The target was an (S)-ureidoglycine aminohydrolase cupin domain-containing protein.

Target sequence (residues named without a prefix): MVKATVMSDATTADPGKHILKSTSTTPGQTEVSQGLWGGNGLRTGIWEVTPGTFTSTRDGYNEICQILSGTATITESNGNSFDIGPGSLFVTPAGWEGTWTIHTTLRKMWVVQDISGAVD

Starting antibody Fv (heavy chain H: and light chain L:, each numbered sequentially): VH: QVQLQQSGPRLVRPSQTLSLTCAISGDSVGNSFRIWSWIRQSPSRGLEWLGRTSYRSKWYNDYAVSVKSRITVNPDTSRNQFTLQLNSVTPEDTALYYCARLRPGPASDLTIYWGQGTLVTVSS VL: QSALTQPASVSGSPGQSITISCTGTSSGDGNFNYVSWYQQHPDKAPKVLLYDVSFRPSGVSSRFSGSKSGNTASLTISGLQAEDQADYHCSSYAIYEYQVFGGGTKLTVL

Every structure and every effect on binding described here was predicted by computation, not measured.

The first trial made H:R52F in the starting design, which served as the initial reference. The arginine, in CDR-H2, only grazed target S22. The mutant was predicted to come out behind the reference and was set aside. It could not be placed on the target with confidence, and the arginine's faint contact did not explain the loss.

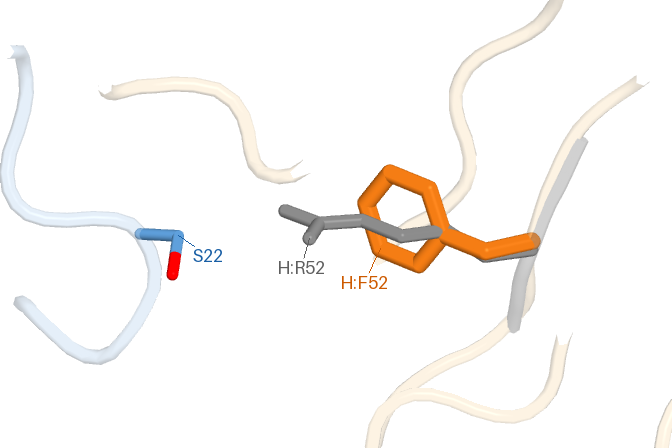
H:R52F near target S22, with the variant laid onto the earlier design's pose, the old side chain in gray, the new one in orange and the target residue in blue. Dashes in these pictures mark polar contacts in a single prediction; the text goes by what most predictions agree on, which may be fewer bonds.

Trial 2 combined H:R56Y/H:D109G. H:R56, in CDR-H2, hydrogen-bonded to the backbone of S22 and packed against T23. H:D109, in CDR-H3, formed a salt bridge with R43 and rested against Y61, near the like-charged D114. With both mutations, predicted binding went down, and no reliable pose emerged. Tyrosine lacks arginine's flexible reach as a hydrogen-bond donor, and glycine cannot form a salt bridge, so either change could have been responsible.

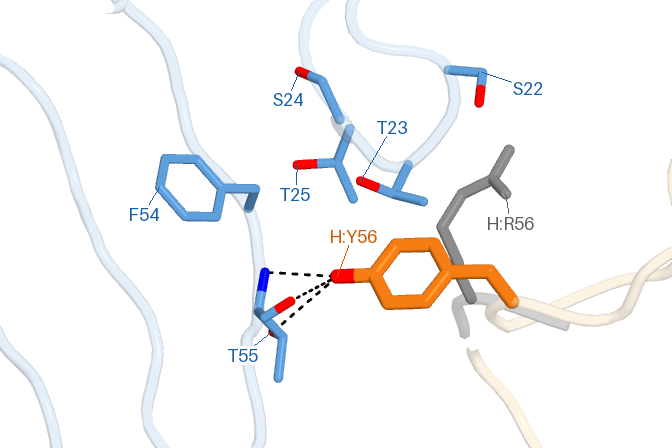
H:R56Y with target residues S22 to T25, F54 and T55.

Trial 3 returned to the arginine that grazed S22, this time with H:R52G. The computed verdict was weaker binding than the reference, again without a dependable pose. Since both an aromatic ring and the absence of a side chain fared worse, the arginine may have mattered for its charge or for supporting neighbouring loops.

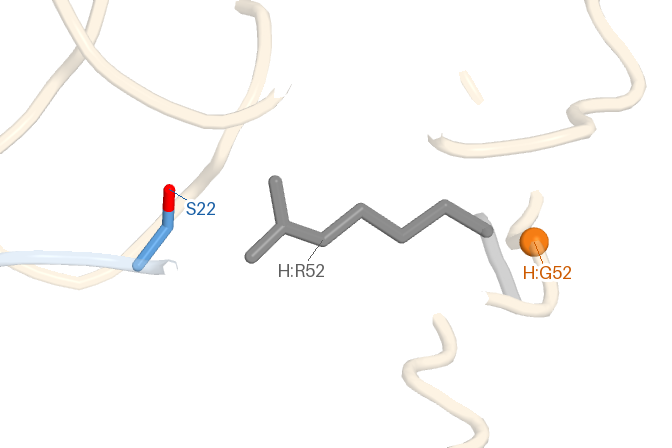
H:R52G beside target S22.

Trial 4 made L:E97S in CDR-L3, where the glutamate had no consistent contact with the target. The mutant was predicted to come out ahead and became the reference. The serine hydrogen-bonded to the backbone of L20, and nearby L:I95 gained a backbone-to-backbone hydrogen bond with the same residue. A short, neutral side chain is cheaper to strip of water than a carboxylate, which plausibly let the loop settle against the target.

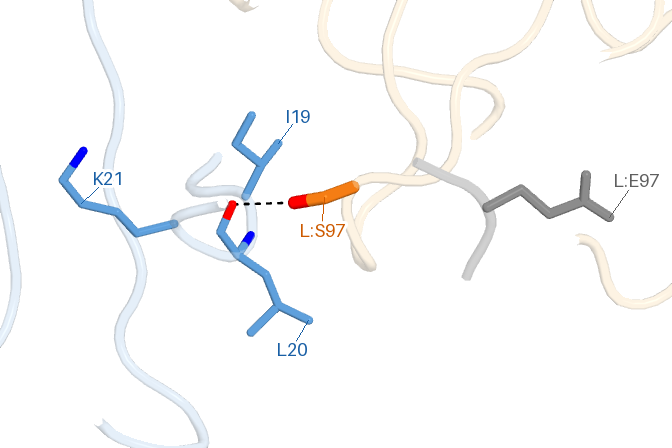
L:E97S with target I19, L20 and K21, the old binder laid onto the new pose.

Trial 5 paired H:Y60F/L:S58T. The CDR-H2 tyrosine brushed T25, and the CDR-L2 serine brushed D120. Predicted binding stayed about where it was, and the reference was kept. Neither new residue held a contact. The hydrogen bonds from L:I95 and L:S97 to L20 also disappeared, which suggested that removing the glutamate might have mattered more in the previous trial than forming those bonds.

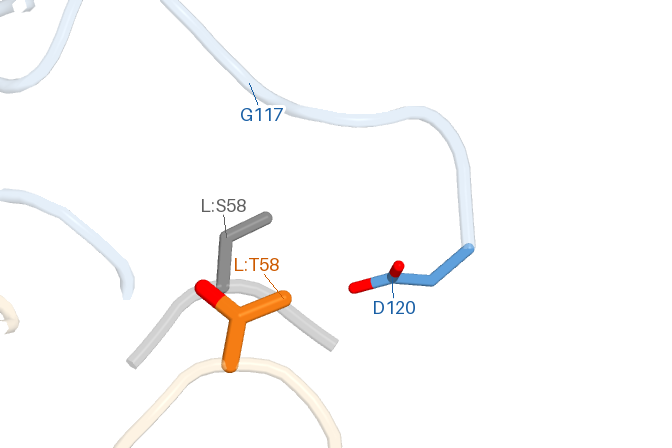
L:S58T with target G117 and D120.

Trial 6 replaced two glycines through H:G105P/L:G30V. H:G105, in CDR-H3, had no lasting target contact, while L:G30, in CDR-L1, lightly touched K17. The prediction was improved binding, so both mutations joined L:E97S in the reference. The proline lay lightly against I19, S22 and E31, whereas the valine had no regular partner. Elsewhere, the L:G28 backbone gained a hydrogen bond to K17 and L:F55 gained packing with W37, while L:Y34 lost its packing with V32. Replacing flexible glycines may have stiffened the loops in a useful shape, but neither mutation could be credited alone.

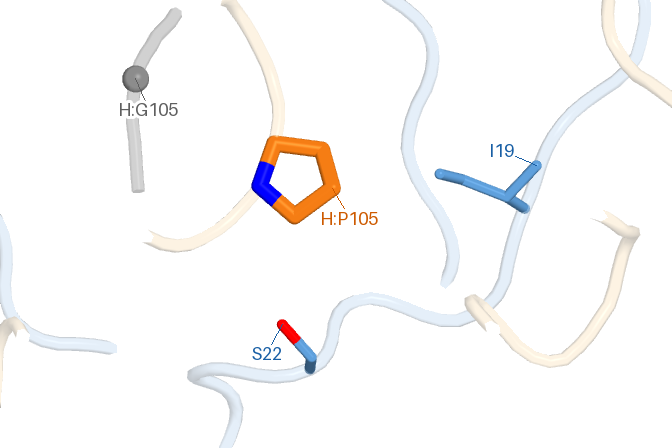
H:G105P with target I19 and S22, the old binder laid onto the new pose.

Trial 7 made H:F33N/L:Y34N. H:F33, in CDR-H1, lay across target T55, S56, T57 and E97. L:Y34, in CDR-L1, packed against I19 and S33 and hydrogen-bonded to the S33 backbone. This pair was expected to fall behind the reference. H:N33 only just reached T57, and L:N34 only just reached S33, although H:P106 gained packing with W47. Asparagine was probably too small to cover the surfaces that the rings had covered, but the cost could not be divided between the sites.

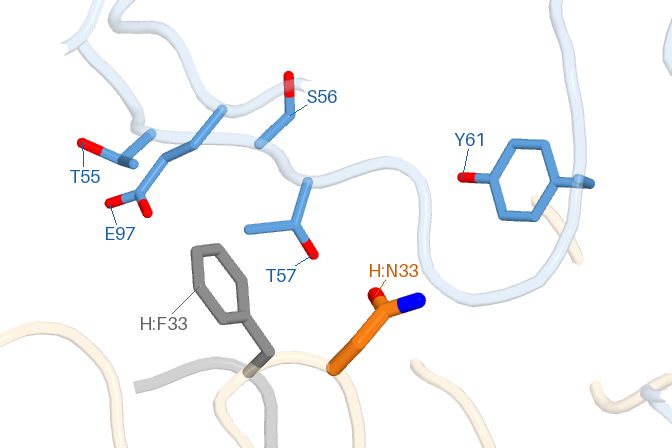
H:F33N with target T55, S56, T57, Y61 and E97.

Trial 8 made H:P104I, at a CDR-H3 proline that rested on T23. Predicted binding dropped sharply, and the complex could not be modelled with confidence. Isoleucine is also nonpolar but does not lock the backbone into a ring, so the proline's value probably lay in shaping the loop.

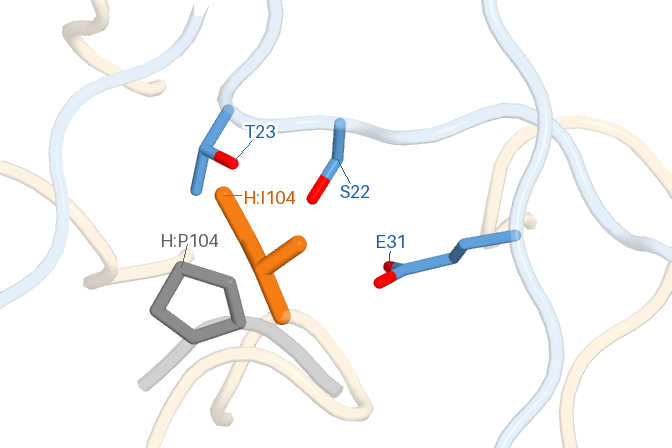
H:P104I with target S22, T23 and E31, the variant laid onto the earlier design's pose.

Trial 9 combined H:P106E/L:Y96I. The CDR-H3 proline packed against S33, and the CDR-L3 tyrosine skimmed L20. The computed verdict was much weaker binding than the reference, with no trustworthy pose to inspect. Glutamate may have loosened the loop or brought charge into a poorly suited site, though a contribution from L:Y96I could not be excluded.

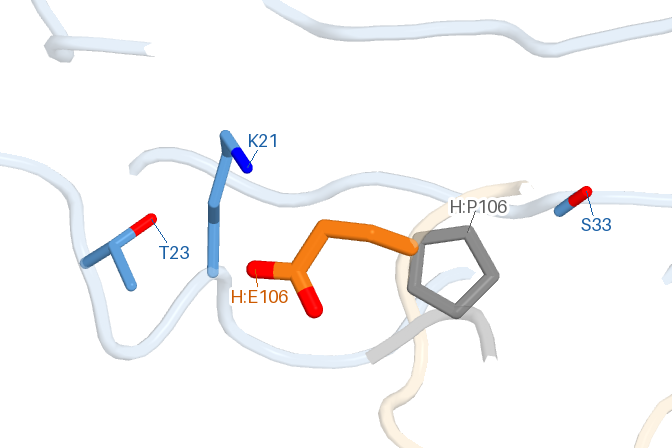
H:P106E with target K21, T23 and S33.

Trial 10 made L:Y34F, at the tyrosine that packed against I19 and S33 and hydrogen-bonded to the S33 backbone. The mutant was predicted to finish far behind the reference. Phenylalanine preserved the packing but lost the hydrogen bond. Because the two side chains differ only by a hydroxyl, the comparison pointed to that group, and its bond to the target strand, as an important anchor.

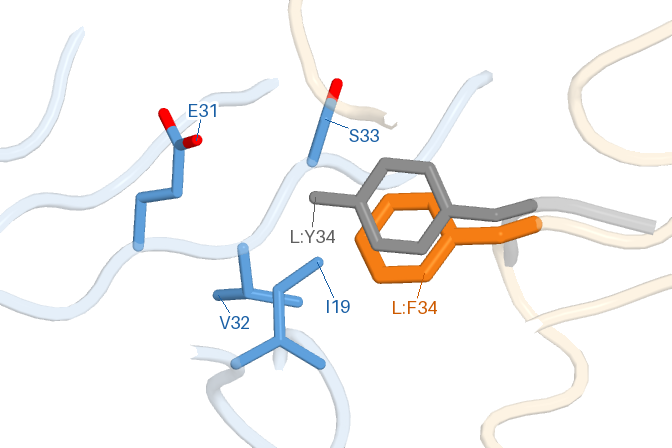
L:Y34F with target I19, E31, V32 and S33.

Trial 11 made L:Y34W/L:A94R, changing the same tyrosine at I19 and S33 together with a CDR-L3 alanine in marginal contact with I19. Modelled binding fell steeply, and no convincing pose was found. Tryptophan is bulkier than tyrosine and holds its hydrogen-bond donor elsewhere, while arginine would add size and charge beside the nonpolar I19. Either could have disrupted the fit.

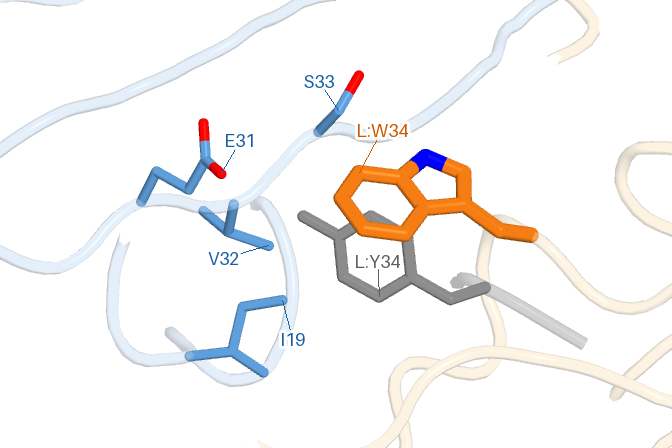
L:Y34W with target I19, E31, V32 and S33.

Trial 12 made L:Y96N, at the CDR-L3 tyrosine that skimmed L20. The prediction was greatly improved binding, and this design became the reference. The asparagine also touched L20 only lightly, but its neighbour L:I95 gained packing against K17. A smaller, more polar residue may have let the loop sit more comfortably, although so modest a change in contacts did not fully explain the size of the gain.

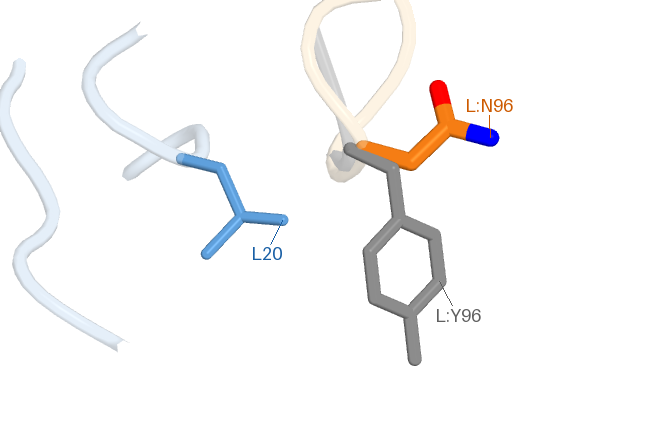
L:Y96N beside target L20.

Trial 13 made H:P106S, changing only the proline that packed against S33. The mutant was expected to trail the reference by a wide margin. Serine made just glancing contact with S33 and R43, and the pose shifted, taking H:F33 off T55, S56 and T57. The H:S32 backbone gained a hydrogen bond to D59 and H:Y60 met T23, but H:R56 moved near the like-charged K21. As trial 9 had hinted, this proline probably held CDR-H3 in a shape that positioned the rest of the binder.

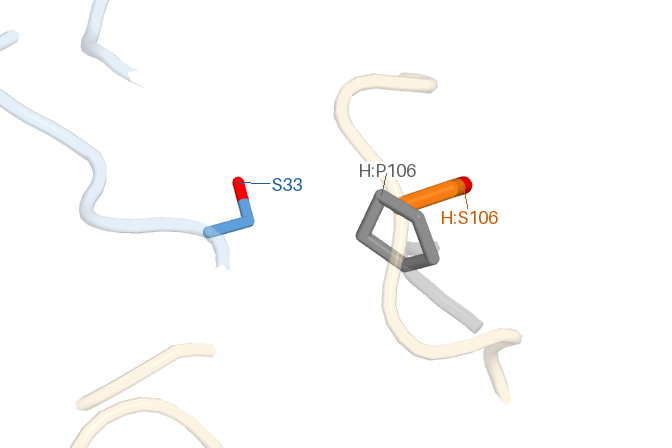
H:P106S beside target S33.

Trial 14 made H:I35Q in CDR-H1, where the isoleucine scarcely reached S22. Predicted binding held roughly steady, so the mutation was not carried forward. Glutamine hydrogen-bonded to S22 and the H:S108 backbone gained a hydrogen bond to R43, while H:F33 lost its packing with target E97. The new bonds may only have repaid the lost packing and the cost of taking polar groups out of water.

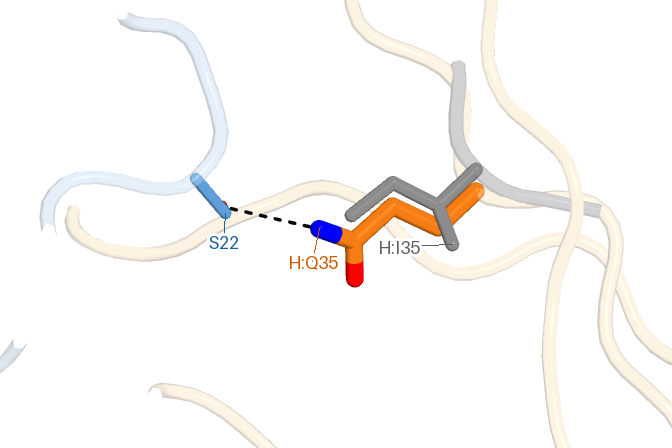
H:I35Q beside target S22.

Trial 15 made L:Y34L, again at the tyrosine that lay against I19 and S33 and bonded to the S33 backbone. The computed verdict was a large weakening relative to the reference. Leucine kept only a faint contact with I19, and a new salt bridge between H:R103 and D59 did not compensate. Every design without this tyrosine had fared worse, which suggested that the site needed a hydroxyl held out at the end of a ring.

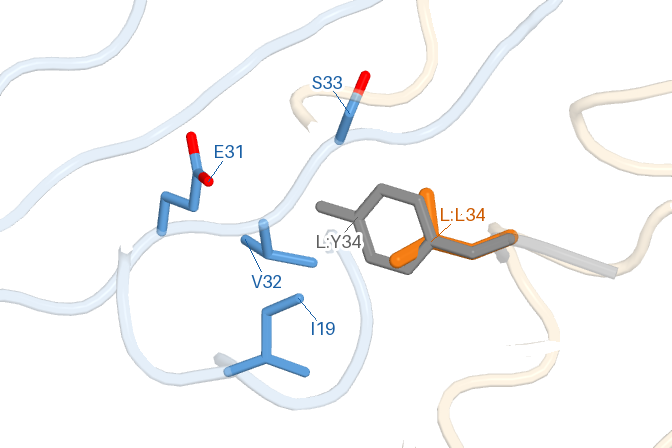
L:Y34L with target I19, E31, V32 and S33.

Trial 16 made L:I95V in CDR-L3. The isoleucine packed against K17 and shared a backbone-to-backbone hydrogen bond with L20. The mutant was predicted to come out about level with the reference, which was retained. Valine preserved both interactions, presumably because it has the same branched, nonpolar character and the hydrogen bond did not involve the side chain.

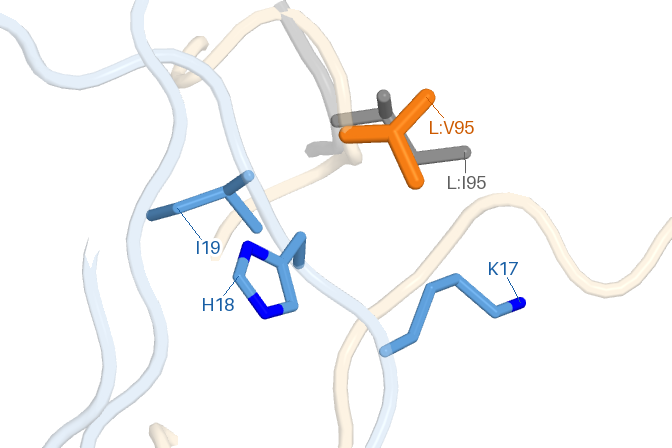
L:I95V with target K17, H18 and I19.

The best design overall was the one from trial 12, carrying H:G105P/L:G30V/L:Y96N/L:E97S. It was predicted to bind far better than the starting antibody, and its interface was modelled with confidence.

Final sequence: VH: QVQLQQSGPRLVRPSQTLSLTCAISGDSVGNSFRIWSWIRQSPSRGLEWLGRTSYRSKWYNDYAVSVKSRITVNPDTSRNQFTLQLNSVTPEDTALYYCARLRPPPASDLTIYWGQGTLVTVSS VL: QSALTQPASVSGSPGQSITISCTGTSSGDVNFNYVSWYQQHPDKAPKVLLYDVSFRPSGVSSRFSGSKSGNTASLTISGLQAEDQADYHCSSYAINSYQVFGGGTKLTVL

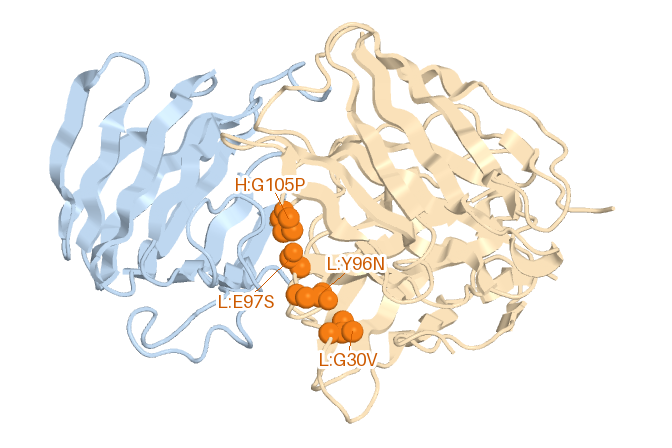
The whole final complex, with the target in pale blue, the binder in pale orange and the side chains that differ from the start as orange spheres.

Taken together, the predictions favored a binder that paired polar groups with the target's exposed backbone and packed closely around those bonds. The clearest preference was tyrosine at L:34, with its ring against I19 and its hydroxyl directed at the S33 backbone. L:N31 bonded to the backbone of K17, L:N33 to that of P15 and S33, and H:R56 to that of S22 and S24. Around these, H:F33 covered T55 to T57, L:F55 lay against G35, W37, G38 and R43, L:Y51 hydrogen-bonded to R43, and H:R34 formed a salt bridge with D59. Apart from L:Y34, none of these residues was mutated alone, so their roles were inferred mainly from the modelled contacts.

In CDR-H3, the predictions favored prolines at H:104 and H:106, against T23 and S33, and a proline at H:105 when introduced together with valine at L:30. In CDR-L3, they favored small, neutral polar residues near L20, namely asparagine at L:96 and serine at L:97, with either isoleucine or valine at L:95 against K17. They argued against replacing L:Y34 even with phenylalanine, giving up the CDR-H3 prolines, or removing H:R52 merely because it made little contact. An added hydrogen bond or salt bridge was no guarantee of better predicted binding when existing contacts were lost along the way.